# Antibody variants against a LuxR family regulatory protein

The target is a LuxR family regulatory protein from Mycobacteriales.

Target sequence: MSTTLNHLLHRPHAPRPRITAATAALQAPVARPALIRPTLSAREIEVLLRWLHCDSKSAVAADMYLSLGTVNTHLARIRAKYAQVGRAAPTKAALVARAVQDGLISIDEL

Starting antibody Fv, with the heavy chain (HC) and light chain (LC) each numbered sequentially: VH: QVQLVQSGAEVKKPGASVKVSCKAFGYTFTSSPIHWVRQAPGQGLEWVGWIRPSTGDTNYAQKFQGRVTMTRDTSISTAYMELSRLRSDDTAVYYCARFDGTPPPSAIWGQGTMVTVSS VL: DIQMTQSPSSVSASVGDRVTIACRASESVGDVLNWYQQRPGKAPQLLIYAASNLQSGVPSRFSGSGSGTDFTLTINSLQPEDFATYYCQQLFSDPITFGGGTKLEIK

Predicted complex (target, then binder):
Amino acid sequence: MSTTLNHLLHRPHAPRPRITAATAALQAPVARPALIRPTLSAREIEVLLRWLHCDSKSAVAADMYLSLGTVNTHLARIRAKYAQVGRAAPTKAALVARAVQDGLISIDEL
Amino acid sequence: QVQLVQSGAEVKKPGASVKVSCKAFGYTFTSSPIHWVRQAPGQGLEWVGWIRPSTGDTNYAQKFQGRVTMTRDTSISTAYMELSRLRSDDTAVYYCARFDGTPPPSAIWGQGTMVTVSS
Amino acid sequence: DIQMTQSPSSVSASVGDRVTIACRASESVGDVLNWYQQRPGKAPQLLIYAASNLQSGVPSRFSGSGSGTDFTLTINSLQPEDFATYYCQQLFSDPITFGGGTKLEIK
């Protein structure tokens, strides 16, 4: 029986890099793992971007001619999709970071 | 005025590819996705996918995955849809569309491009 | 995928009649539903957005209602120019899906 897969599964491996002053000094610069982008629907991206430019979900709802319930449903789905790819975004600030990382908006637009 | 203007009708043989263009006027091309929707003669509307011009990101309907490629050229505000390995049931009018939820919400459709696939 | 079931597939009516067209989603789409009118040889034209909002320039005899899974387009006092095919469209999630259409024929 080949154990090549078992060897890979049982290899103790370096965790994802943690950046501290001491850790950074001991590790060679390492390319960050490619970010997995969730597959957001066209409407989900629209809601996300509008919310990043508004101070309240009620303003998003009014602005997009949607009920507040519909806006909340889209935001919940967006957060669930980010969590599914290991990039949970429980706060608006986290969603801003995700949107910038994924090229949906630039920092200059904020 | 906001409009989408598409390339002209195409006649293709089975197995060929077709590339349809969609030029945007009157709004910021990179502000919203361009969707592609097709309609076979006498039939309903079928979503093919979208491209987000700002990022080049795409999302394709599963039926077209592996046969469709959507691209854009932001310097000329133009989106493209290429469908490969054509077969007779790909005969349809292909529309580009902007489904904008920003106020006031609108749906702007191109005039359509007839693609005929016949042996 | 969210399937949109539209009924009836066709309807015959007289000028002045009231017509209703139903659209049912296989799962909730909230209020993210559009209605289109398509005349032969033309691209679809938006009538109703977000289930119940009348697009600018559309006659007030058109109205939309519903949320979640059950939606209705109503045409009060049918006019000769209303002879067309009508489609519902959900934009709640990808893939974007359309109802099968309702052909409105004037008697």

Every structure and binding effect described here is predicted by computation, not measured.

1. Q: LC A50 rests against target Y65. What does LC A50R do? A: The mutant falls far behind its parent, the starting design, in the prediction. No reliable pose emerges, but a long, charged arginine may not fit where a methyl group meets the tyrosine.

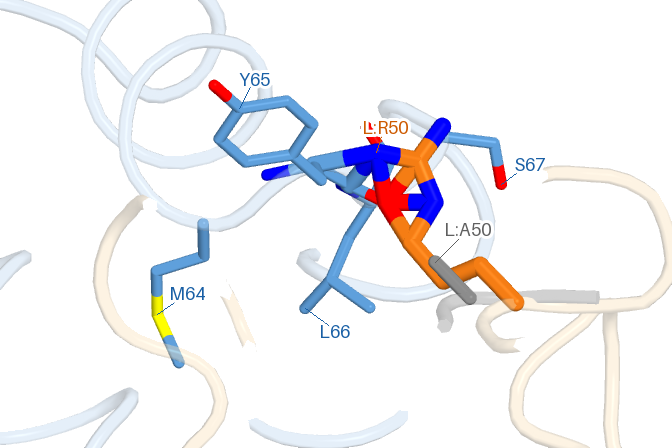
LC A50R near target Y65 and L66, with the old side chain gray, the new one orange and target residues blue. Each close-up shows one of several predicted models, with close polar atoms joined by dashes; the text counts only contacts that most of the models share.

2. Q: LC D31 touches target L66 and hydrogen-bonds to target T70 and the S67 backbone. How does LC D31S fare? A: It underperforms in silico. Its placement is uncertain, though serine may be too short to keep those bonds.

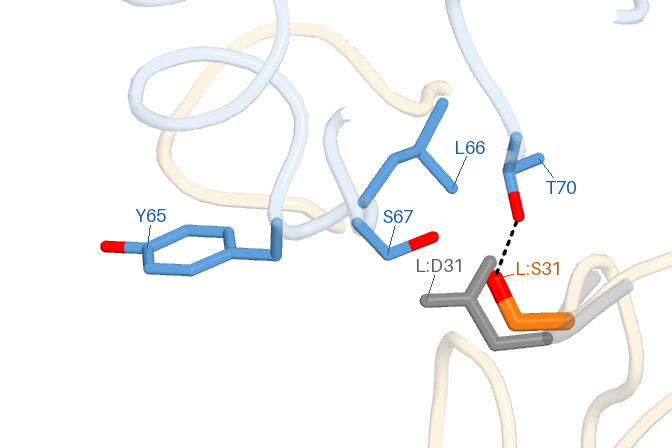
LC D31S beside target L66, S67 and T70.

3. Q: LC F92 lies against target T73, H74 and R77, and its backbone hydrogen-bonds to H74. What follows from LC F92E? A: The modelled interface deteriorates sharply, leaving no trustworthy pose. This stretch of target helix probably suits a broad ring better than a carboxylate, which is costly to bury.

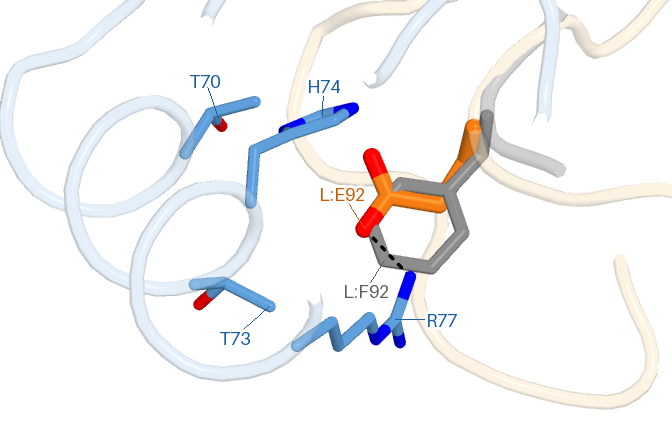
LC F92E beside target T73, H74 and R77.

4. Q: Back at LC D31, which contacts target L66, S67 and T70, what about LC D31E? A: This mutant comes out far ahead in the prediction and becomes the parent. Glutamate keeps the old contacts and adds packing and another hydrogen bond with target S67. Its extra methylene likely brings the same charge within better reach of its partners.

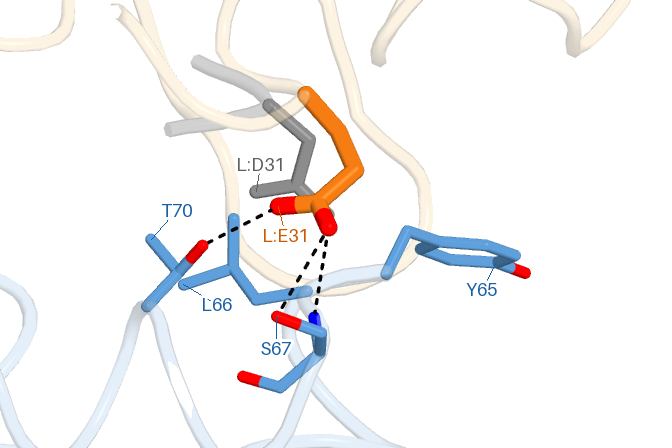
LC D31E with target L66, S67 and T70.

5. Q: HC D100 sits near target E46, another negative charge. Does HC D100H make a difference? A: The prediction is essentially unchanged, and the parent stays. Histidine only grazes target E46, while HC T102 gains contact with target M64. The apparent repulsion may cost little.

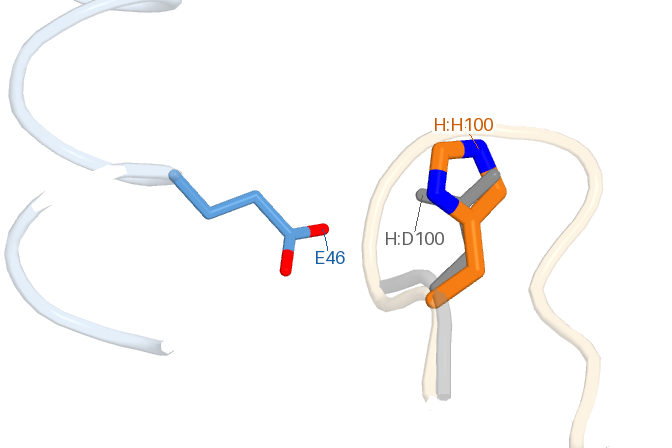
HC D100H next to target E46.

6. Q: The backbone of HC G101 hydrogen-bonds to target E46. What happens with HC G101P? A: The modelled interaction gets weaker. Proline contacts target R43, E46 and M64, HC W50 meets target I45, and HC D100 no longer sits close to target E46. But proline has no amide hydrogen to donate, and the lost bond or a stiffer loop may outweigh those gains.

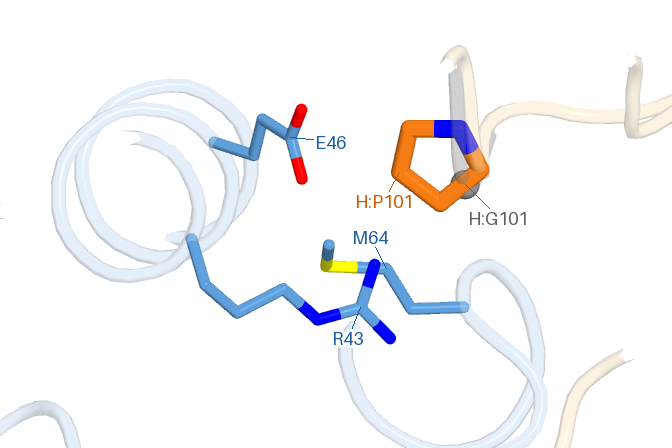
HC G101P among target R43, E46 and M64.

7. Q: HC T55 leans on target G103. How does HC T55Q compare? A: It comes out behind in the prediction. Glutamine keeps that contact and hydrogen-bonds to the target G103 backbone, but the salt bridge from HC D57 to target R37 disappears. Accommodating the longer side chain may cost more than it returns.

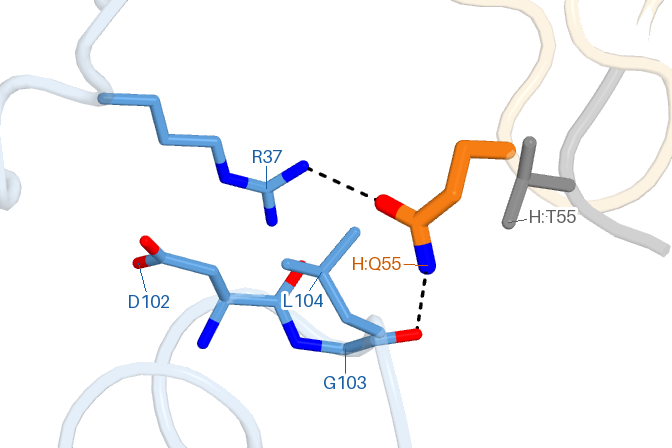
HC T55Q near target R37 and G103.

8. Q: HC P33 just brushes target A42. What comes of HC P33F? A: The modelled interface improves, making this the new parent. The ring settles against target A42, I45 and E46, probably filling spare room along the helix. HC W50 gains contact with target I45, while HC R52 leaves it to bond to the target L104 backbone. HC G101 loses its bond to target E46.

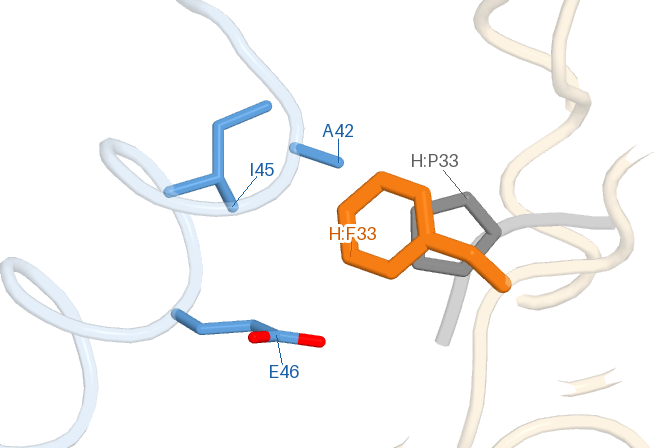
HC P33F beside target A42, I45 and E46.

9. Q: HC F99 hardly reaches target E46, while LC D94 touches target S41 and bonds to the target A42 backbone. What do HC F99Y and LC D94G do together? A: The mutant underperforms heavily in silico and has no dependable pose. Losing the aspartate's contacts is a plausible cause, but the two replacements cannot be separated.

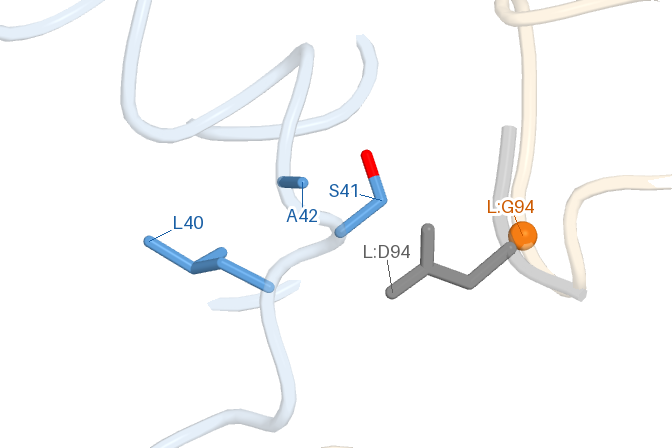
LC D94G, with the mutant overlaid on the parent's pose, near target L40, S41 and A42.

10. Q: HC T55 now only skims target G103, as HC N59 does target T39. What is the effect of HC T55N with HC N59G? A: The pair outperforms the parent in silico, and both are carried forward. HC N55 hydrogen-bonds to the target G103 backbone, HC G59 makes no lasting contact, and HC D100 is no longer close to target E46. The new bond may help, though neither replacement is tested alone.

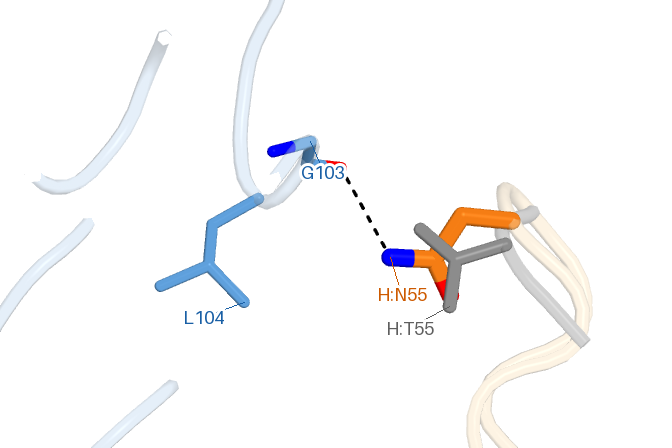
HC T55N beside target G103 and L104.

11. Q: HC R52 hydrogen-bonds to the target L104 backbone. Where does HC R52G lead? A: The modelled interaction becomes much weaker. Glycine has no stable contact and LC F92 loses target T73, although HC N55 gains contact with target G103 and a bond to the target D102 backbone. Arginine's reach and bulk likely help anchor this target loop.

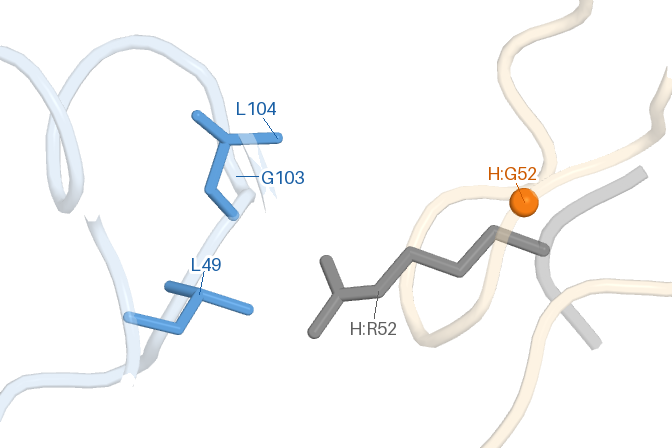
HC R52G near target L49, G103 and L104.

12. Q: HC G101 now has only glancing contact with target R43, D63, M64 and Y65. How does HC G101D do? A: The prediction puts it behind the parent. Aspartate forms salt bridges with target R43 and R50 but also approaches the negative E46. That repulsion, or the loss of glycine's flexibility, may outweigh the bridges.

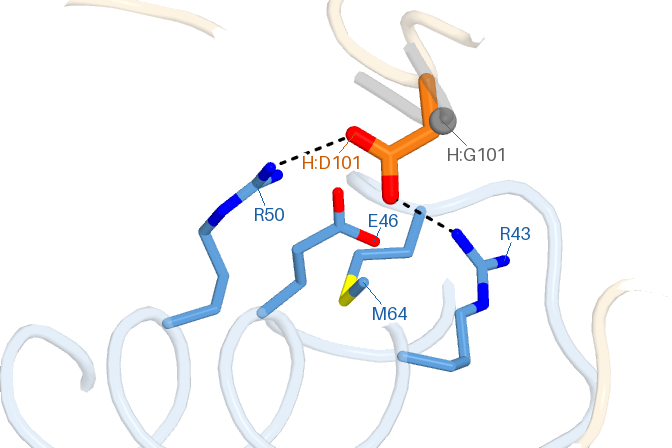
HC G101D among target R43, E46 and R50.

13. Q: HC S54 has no consistent partner on the target. What does HC S54R bring? A: The mutant runs about level in silico and is not kept. Arginine forms a salt bridge with target E109, perhaps too exposed to water to add much.

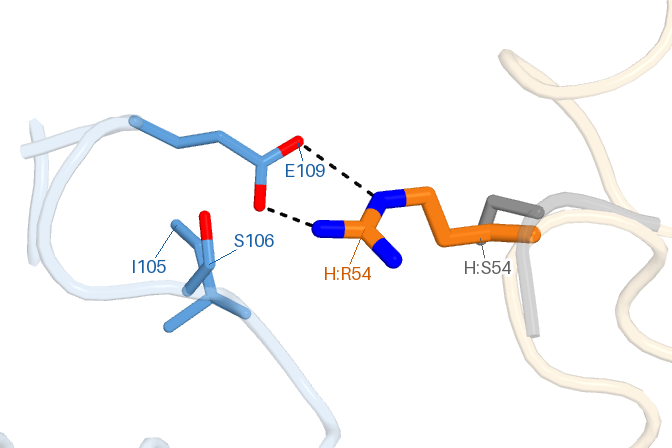
HC S54R near target I105, S106 and E109.

14. Q: LC E31 lies against target L66 and S67 and hydrogen-bonds to target S67 and T70. What about LC E31N? A: The modelled interface deteriorates. Those contacts give way to a bond with the target Y65 backbone. The shorter, neutral amide seems unable to stand in for glutamate's carboxylate.

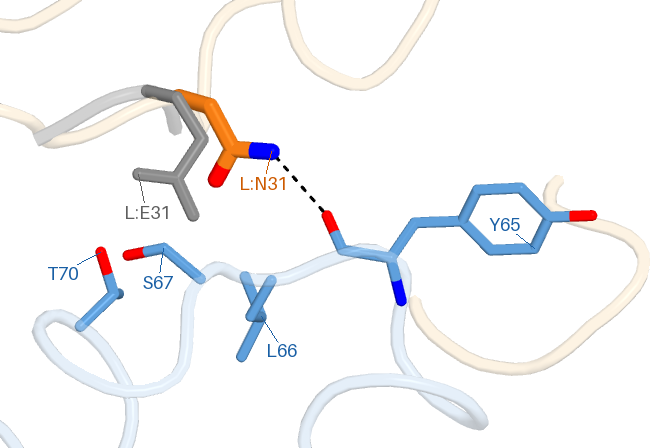
LC E31N with target Y65, L66, S67 and T70.

15. Q: HC F33 covers target A42, I45 and E46, while HC G101 brushes target R43, D63, M64 and Y65. How do HC F33V and HC G101F fare together? A: They land far behind in the prediction. Both new side chains scarcely meet the target, and HC R52 trades its bond to target L104 for contact with target I45. Lost packing at HC 33, added bulk at HC 101, or both could be responsible.

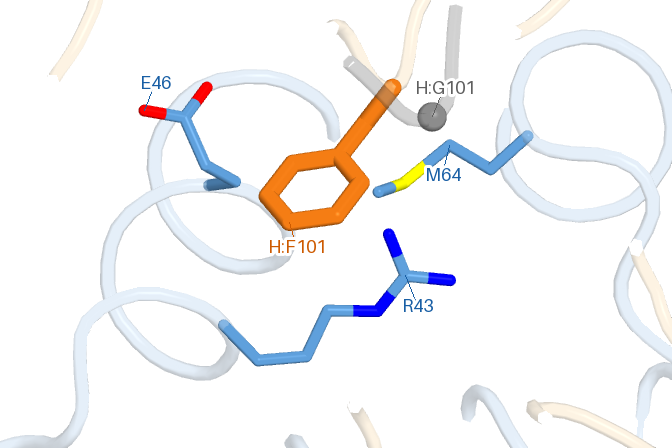
HC G101F near target R43, E46 and M64.

16. Q: HC N55 hydrogen-bonds to the target G103 backbone. What results from HC N55F? A: The mutant underperforms in silico. The ring rests on target R37 and G103 and HC R52 gains packing with target L104, but the asparagine's bond is gone and LC F92 loses target T73. A compact polar group appears to suit this loop better.

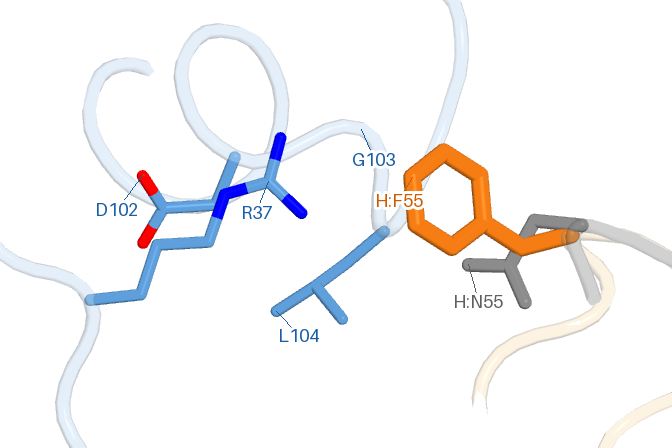
HC N55F beside target R37, G103 and L104.

17. Q: HC T102 makes marginal contact with target R50 and D63. Does HC T102Y shift the prediction? A: The modelled interaction holds about steady, so the parent remains. Tyrosine lies against target R50 and M64, and the contacts do not explain why this brings no gain.

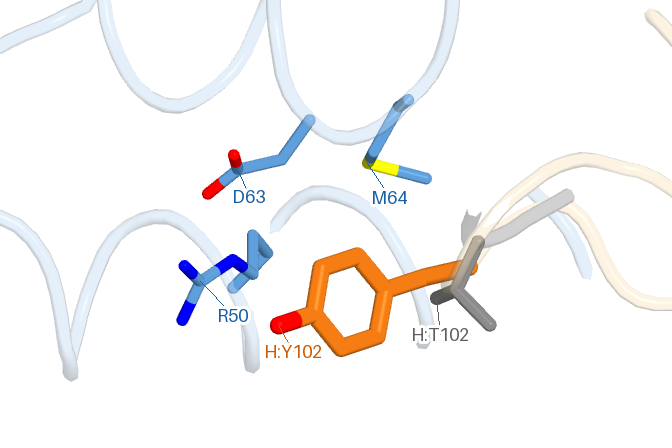
HC T102Y near target R50, D63 and M64.

18. Q: With HC T102 still at the fringe of target R50 and D63, what does HC T102I do? A: It roughly ties with the parent in silico and is not adopted. Isoleucine finds no regular partner, and HC P103 loses contact with target D63. The side chain at HC 102 seems to matter little.

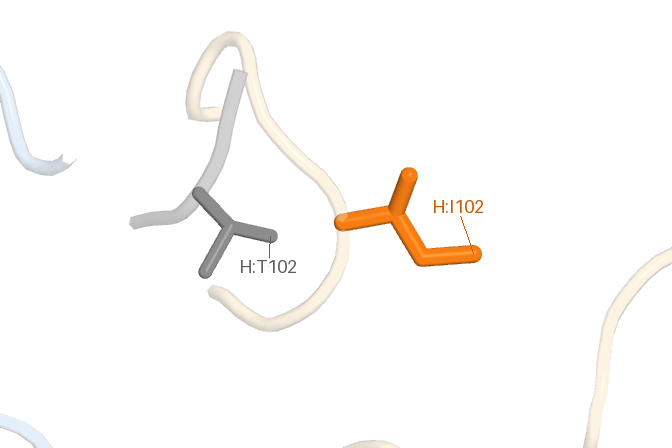
HC T102I, with the parent overlaid on the new pose and no target residue near enough to draw.

The best design overall is mutant 10, which carries LC D31E with HC P33F, T55N and N59G. It comes out far ahead of the start in the prediction, with a confidently modelled interface.

Final sequence: VH: QVQLVQSGAEVKKPGASVKVSCKAFGYTFTSSFIHWVRQAPGQGLEWVGWIRPSNGDTGYAQKFQGRVTMTRDTSISTAYMELSRLRSDDTAVYYCARFDGTPPPSAIWGQGTMVTVSS VL: DIQMTQSPSSVSASVGDRVTIACRASESVGEVLNWYQQRPGKAPQLLIYAASNLQSGVPSRFSGSGSGTDFTLTINSLQPEDFATYYCQQLFSDPITFGGGTKLEIK

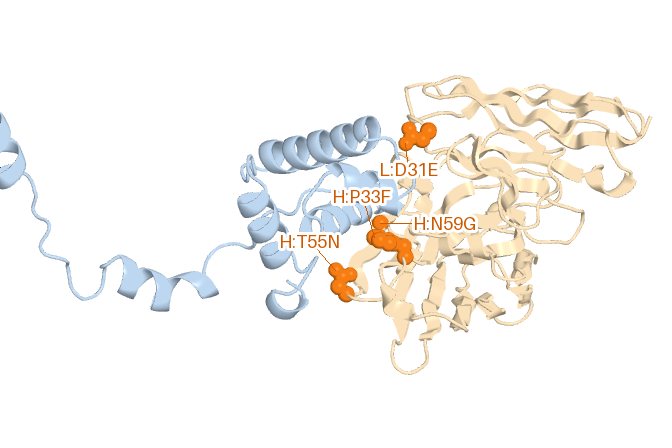
The final complex, with the target pale blue, the binder pale orange and side chains that differ from the start as orange spheres.

What does this target want from a binder? On the light chain, the predictions favor glutamate at LC 31 to hydrogen-bond with target S67 and T70, and an aromatic ring at LC 92 against target T70, T73 and H74. They prefer small alanine to arginine at LC 50, near target Y65, which LC Y49, HC P103 and HC P105 all contact. LC D94 meets target S41 and A42, though its contribution is not isolated.

On the heavy chain, they favor phenylalanine at HC 33 over the target helix at A42, I45 and E46, with HC W50 alongside. The target backbone at G103 and L104 is best served in the models by hydrogen-bond donors, a compact asparagine at HC 55 and a long arginine at HC 52, while HC D57 pairs with target R37.

The predictions argue against shortening LC 31 or HC 52, putting an acid at LC 92, placing long or bulky side chains at HC 55, and replacing the glycine at HC 101. Replacements tried at HC 54, 100 and 102 change little, and a new salt bridge or extra packing does not by itself ensure stronger predicted binding.